Substitutions in a minibinder against acyl carrier protein

The target was acyl carrier protein from an unclassified Cyanobium.

Target sequence: MSSTVKKIDQALLREMSDEEIVEEIVIILRRVVPHDIDDIQLDSSLVGDIGIDSLGTYELVMDAEDRFGIEIKDDQLLELSTVRDIVDFVKEQVE

Starting binder: SEEDKETAAAISIILRADKAQLKRMIKRLRYLRERYGPGDPETMRVKRETEELIAILIALTAAQGPLQ

This is the structural model for those sequences.
Amino acid sequence: MSSTVKKIDQALLREMSDEEIVEEIVIILRRVVPHDIDDIQLDSSLVGDIGIDSLGTYELVMDAEDRFGIEIKDDQLLELSTVRDIVDFVKEQVE
Amino acid sequence: SEEDKETAAAISIILRADKAQLKRMIKRLRYLRERYGPGDPETMRVKRETEELIAILIALTAAQGPLQ
């Protein structure tokens, strides 16, 4: 069975801090990135610090869209560079 | 220009078809990795094909310039 990510309760998501959203992103990243990652922060670069490649970025986006109930358009994907960018997308669309 | 409009329309059609194909390929890749492992020859082949499609999508998106 494909690993379908369960959507977070939207009422709970509205109350989550940036750090709590980052924790959810870390869970997704551990599935996507083939090496151990630690010390992930808002300013962490997806490519430079975390080491995600283009394939991993699309996998991350697919999982994040499903988990948070958001839509990241393809032109926005080209502008993703940090964990903060994902957090910002989540907060913009949850509210 | 009419040539520019025809080019933009063709790129848009390719982007939509390629995006749908990309999602299918990523789902297949995830299945293969979970079932057979990342080192399985079929998993590695589908991974390479997926990466090639991504490179095409990036190039097509860059050809249209920054979108807003």

All structures and outcomes described here were computed predictions, not experimental measurements.

Mutant 1. The substitution p.Leu67His was predicted to have essentially no effect on binding. Neither leucine nor histidine held a steady target contact from this position at the end of the binder's second helix. Binder Glu51 lost its contact with target Leu55, at no evident cost, and the starting design was retained.

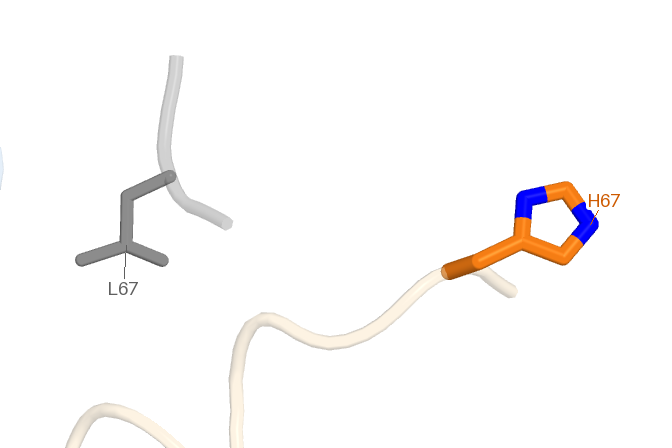
The p.Leu67His site, with the old binder overlaid on the new pose, the old side chain gray and the new one orange; target residues, otherwise blue, are too distant to appear. Each close-up shows one of several predicted models, with close polar atoms joined by dashes; the text follows the consensus of the predictions, so the two can differ.

Mutant 2. With p.Leu67Lys in place, modelled binding was about the same as for the starting design. Lysine brought a positive charge but, like leucine, found no lasting partner on the target, and it was not kept.

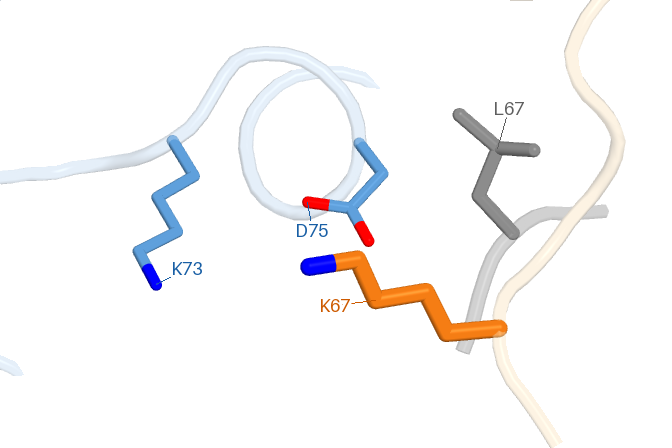
The p.Leu67Lys site with target Lys73 and Asp75.

Mutant 3. Adding p.Gln68Asn to the binder was expected to leave binding much as it was. The terminal residue made no stable target contact with either the longer or the shorter amide side chain, and glutamine stayed.

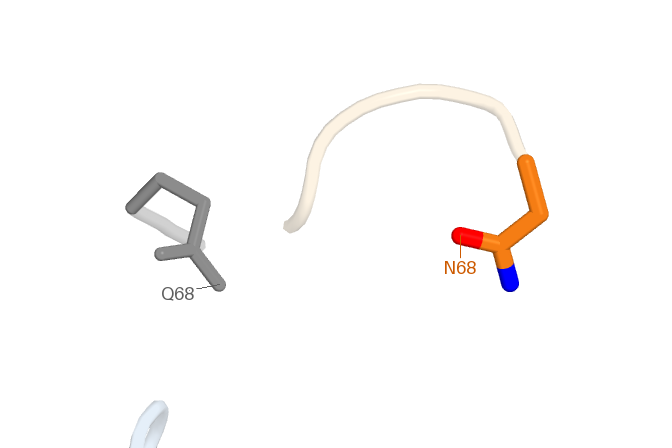
The p.Gln68Asn site, with the old binder overlaid on the new pose and no target residue near enough to draw.

Mutant 4. Next to the starting design, the p.Ile26Trp mutant was predicted to bind worse. Ile26, on the binder's first helix, had rested against target Tyr58 and Met62. Tryptophan may have been too bulky there, although the mutant could not be placed reliably enough to show this. Isoleucine was retained.

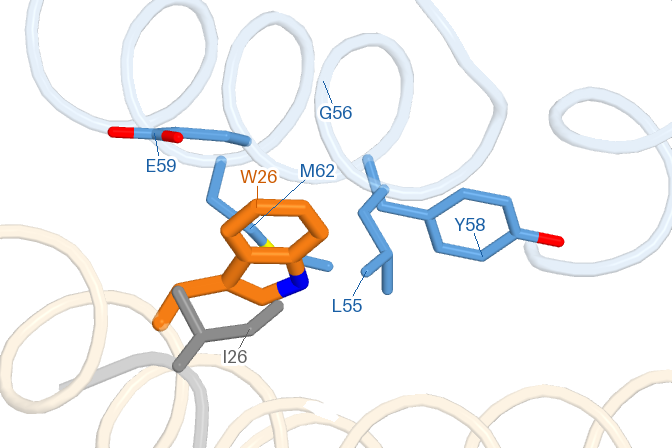
The p.Ile26Trp site with target Leu55, Tyr58, Glu59 and Met62.

Mutant 5. The computed affinity of the p.Lys19His mutant stayed roughly level with the start. Lys19, on the binder's first helix, had lain against target Asp74, and histidine touched both Asp74 and Leu77. Meanwhile, binder Glu51 lost contact with target Leu55. The substitution was set aside.

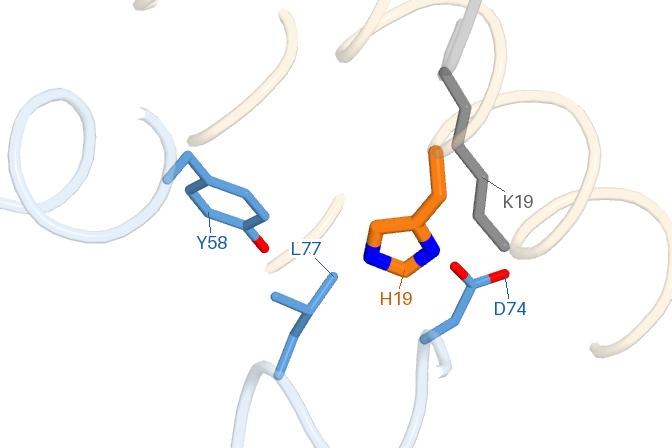
The p.Lys19His site with target Tyr58, Asp74 and Leu77.

Mutant 6. The substitution p.Ile14Leu was neutral in the prediction. Neither isomer engaged the target steadily from this first-helix position, so the binder kept its isoleucine.

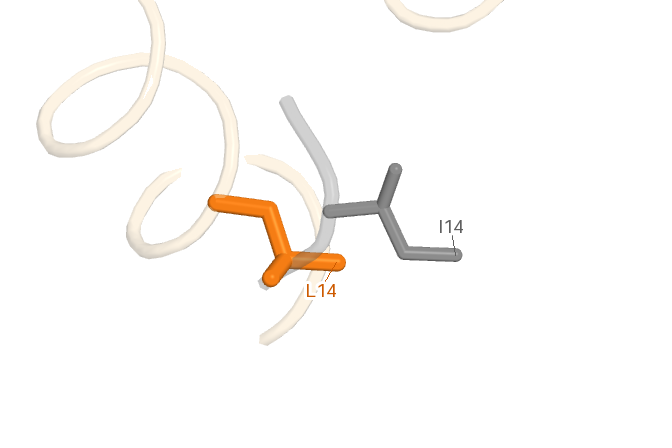
The p.Ile14Leu site, with no target residue close enough to show.

Mutant 7. With p.Ile26Tyr + p.Arg30Leu in place, predicted binding was weaker than for the start. The pair replaced the binder isoleucine lying against target Tyr58 and Met62, along with an arginine that formed salt bridges to target Glu59 and Asp63 and a hydrogen bond to the Glu59 backbone. No dependable binding arrangement emerged. Crowding, lost charge pairing or both could have been responsible, and neither substitution was kept.

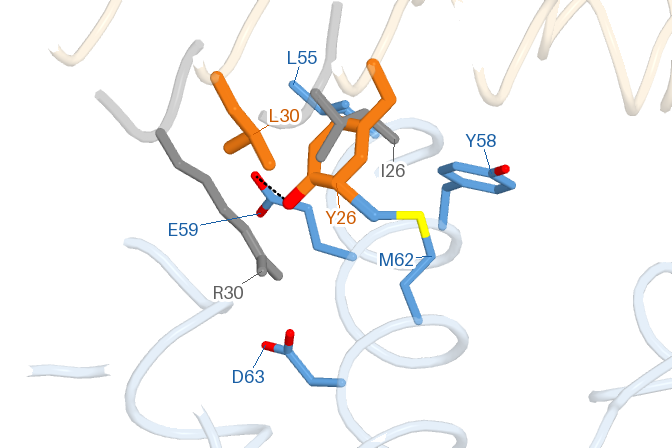
The p.Ile26Tyr + p.Arg30Leu sites with target Leu55, Tyr58, Glu59, Met62 and Asp63.

Mutant 8. Introducing p.Glu51Lys was expected to make little difference to binding. Glu51, on the binder's second helix, had sat near the similarly charged target Asp53. Lysine turned that pairing into a salt bridge and preserved the contact with target Leu55. These contacts did not explain the absence of a gain, and the starting design remained in place.

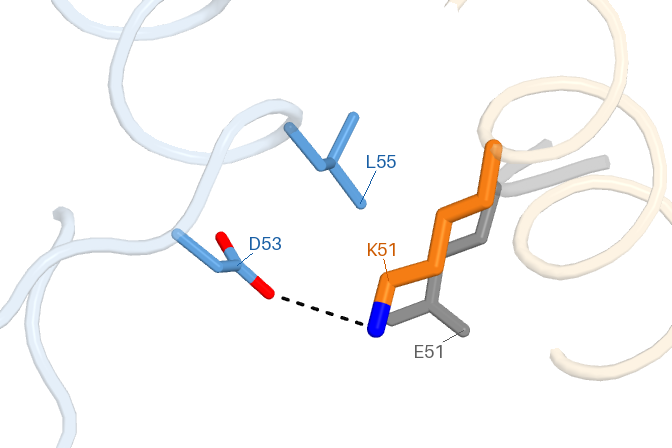
The p.Glu51Lys site with target Asp53 and Leu55.

Mutant 9. Compared with the start, the p.Lys19Arg mutant was predicted to bind better. Where lysine had only leaned on target Asp74, arginine formed salt bridges to target Glu65 and Asp74, hydrogen-bonded to the Ile72 backbone and lay against Tyr58. Its longer reach and broad guanidinium group probably let it serve several partners at once. Elsewhere, binder Arg16 paired with target Glu71, binder Arg30 came near the like charge of target Arg31, and binder Glu51 left target Leu55. This became the best design so far.

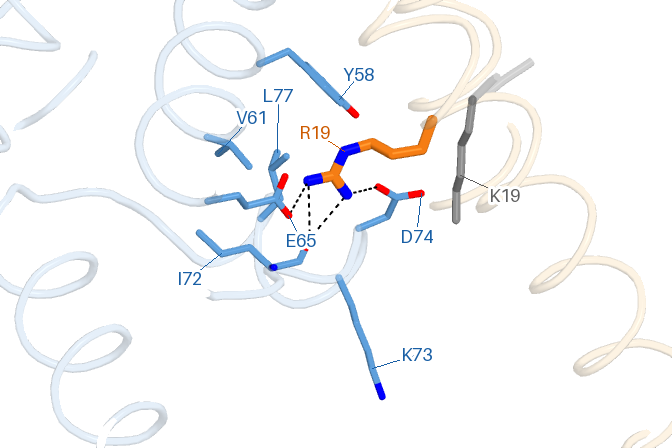
The p.Lys19Arg site with target Tyr58, Glu65, Ile72 and Asp74.

Mutant 10. The substitution p.Ala62Leu was computed to be favorable. Alanine, on the binder's second helix, had made no steady target contact, whereas leucine just grazed target Leu78. Extra hydrophobic coverage may have helped, though so light a touch was a thin explanation. Binder Arg16 lost its salt bridge to target Glu71, and binder Arg30 moved clear of target Arg31. The leucine was carried forward.

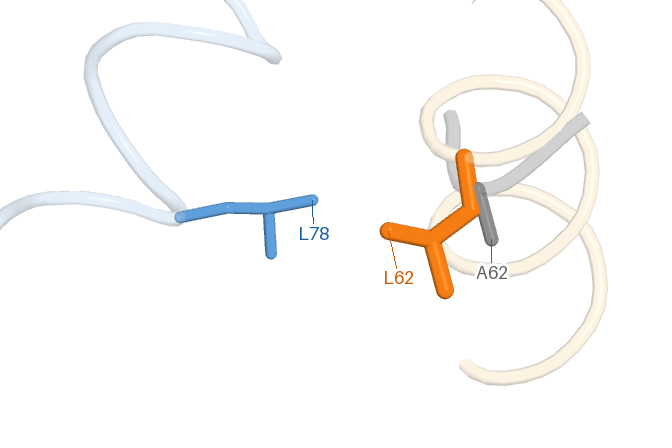
The p.Ala62Leu site with target Leu78.

Mutant 11. Predicted affinity for the p.Ala9Glu mutant stayed level with the best design so far. Neither alanine nor glutamate had a regular target partner this early in the binder's first helix, and the substitution was dropped.

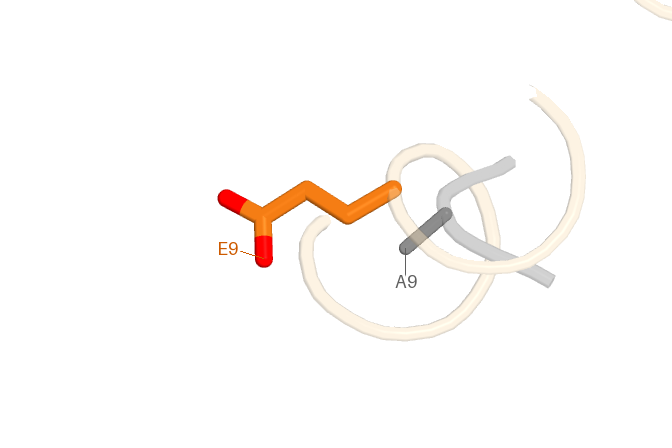
The p.Ala9Glu site, with no target residue within drawing range.

Mutant 12. With p.Lys27Arg + p.Ile54Lys in place, modelled binding was far weaker than for the best design so far. Binder Arg27 brushed target Met62, where lysine had made no steady contact. Binder Lys54 kept the isoleucine's contacts with target Ser54, Leu55 and Tyr58 and added a hydrogen bond to that serine. Binder Thr50 and Ile58 also gained contacts, with target Leu55 and Leu78 respectively. Burying a charge against a largely hydrophobic patch plausibly outweighed these additions, but neither substitution was tested alone. Both were discarded.

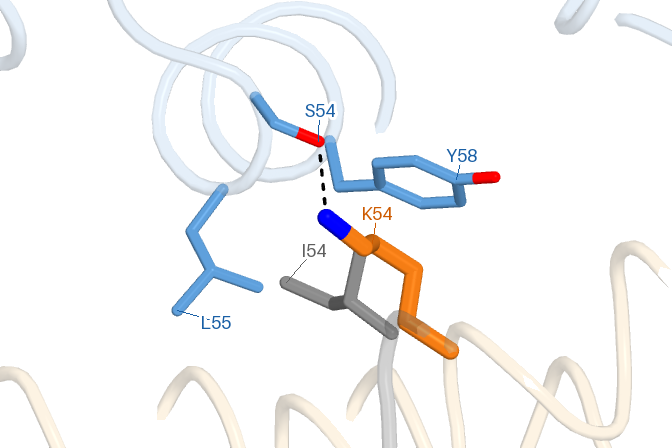
The p.Ile54Lys site with target Ser54, Leu55 and Tyr58.

Mutant 13. Adding p.Lys23Arg + p.Leu57Ile was expected to tighten binding. On the binder's first helix, Arg23 preserved the lysine's contact with target Met62 and salt bridge to Asp66, and added a bridge to Glu65. On the second, Ile57 settled against target Tyr58, which leucine had only skimmed, and binder Ile58 met target Leu78. Either charge pairing or closer packing could have supplied the gain, and both substitutions were carried forward.

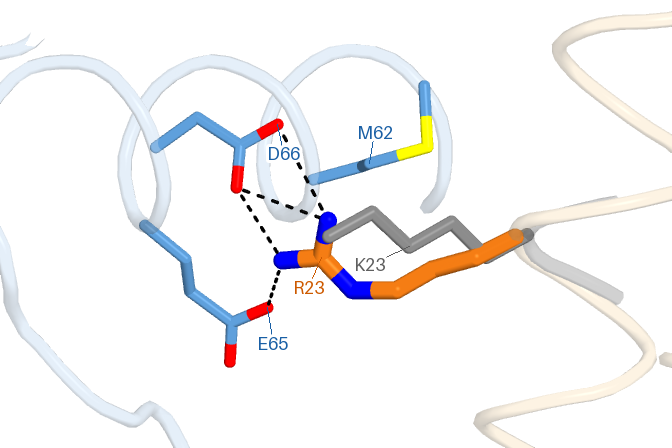
The p.Lys23Arg site with target Met62, Glu65 and Asp66.

Mutant 14. Next to the best design so far, the p.Arg23Pro mutant was predicted to bind far worse. Proline gave up the salt bridges to target Glu65 and Asp66 and scarcely reached Met62. Binder Arg19 also lost its links to target Glu65 and the Ile72 backbone, perhaps because proline distorted the helix. New contacts from binder Glu34 to target Met1 and binder Glu51 to target Leu55 did not compensate, and arginine stayed.

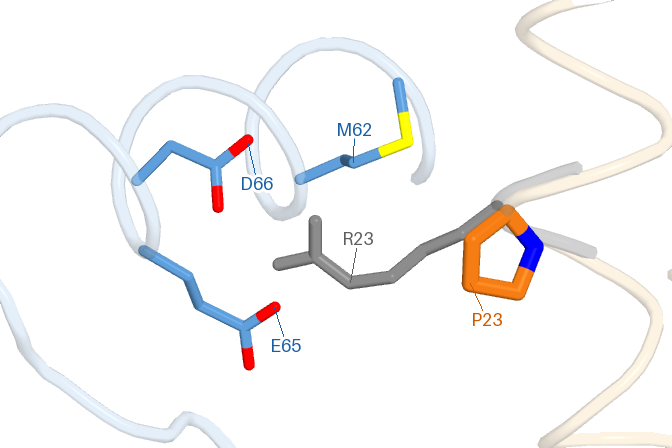
The p.Arg23Pro site with target Met62, Glu65 and Asp66.

Mutant 15. The computed affinity of the p.Arg19Lys + p.Leu67Tyr mutant remained close to that of the best design so far. Binder Lys19 kept the salt bridge to target Asp74 but lost the arginine's bonds to Glu65 and Ile72. Binder Tyr67, like leucine, had no steady partner, although neighboring Gln68 met target Asp75. Arginine at binder position 19 may have mattered less once Arg23 also reached target Glu65, or the second substitution may have offset a loss. The pair was not adopted.

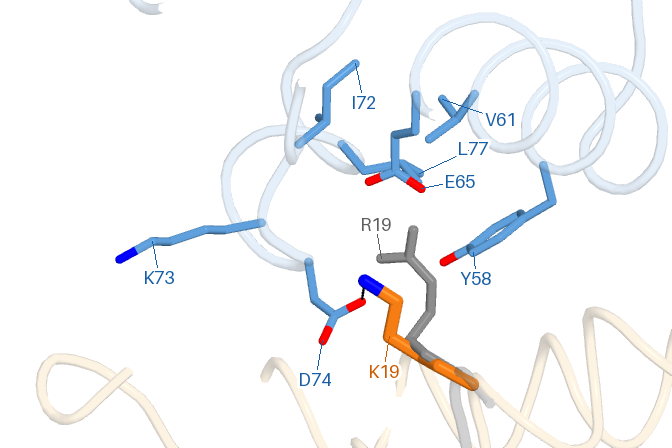
The p.Arg19Lys site with target Tyr58, Glu65, Ile72 and Asp74.

Mutant 16. The combination p.Leu15Ile + p.Pro66Ala was predicted to favor binding. On the binder's first helix, Ile15 sat against target Asp74, which leucine had hardly reached. Binder position 66 made no steady target contact before or after, though alanine might have suited the second helix better than proline. Their contributions could not be separated, and both were kept.

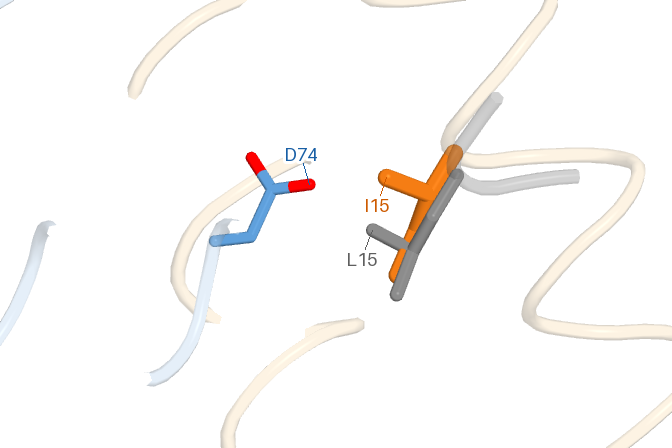
The p.Leu15Ile site with target Asp74.

The best design overall carried p.Leu15Ile + p.Lys19Arg + p.Lys23Arg + p.Leu57Ile + p.Ala62Leu + p.Pro66Ala. It was predicted to bind far better than the start, with a confidently modelled interface.

Final binder: SEEDKETAAAISIIIRADRAQLRRMIKRLRYLRERYGPGDPETMRVKRETEELIAIIIALTLAQGALQ

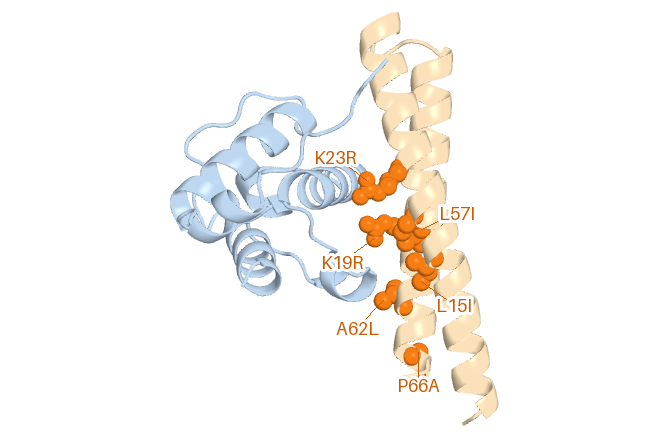
The whole final complex, with the target pale blue, the binder pale orange and side chains that differ from the start as orange spheres.

Overall, the predictions favored a first helix that presented positive side chains to the target's acidic surface. Binder Arg19 paired with target Glu65 and Asp74, binder Arg23 with Glu65 and Asp66, binder Arg30 with Glu59 and Asp63, and binder Arg33 with Glu59. Lysine was tolerated at binder position 19 in a double mutant with Arg23 present, while an added salt bridge from position 51 brought no gain.

They also favored aliphatic side chains over the target's hydrophobic residues: binder Leu22, Ile26, Ile54 and Ile57 around target Tyr58 and nearby Leu55 and Met62, and binder Ile58 and Leu62 on target Leu78. Single substitutions at binder positions 9, 14, 67 and 68 made little difference. The predictions argued against proline at binder position 23 and tryptophan at 26 and, on the less certain evidence of double mutants, against tyrosine at 26, removing Arg30 or placing lysine at 54.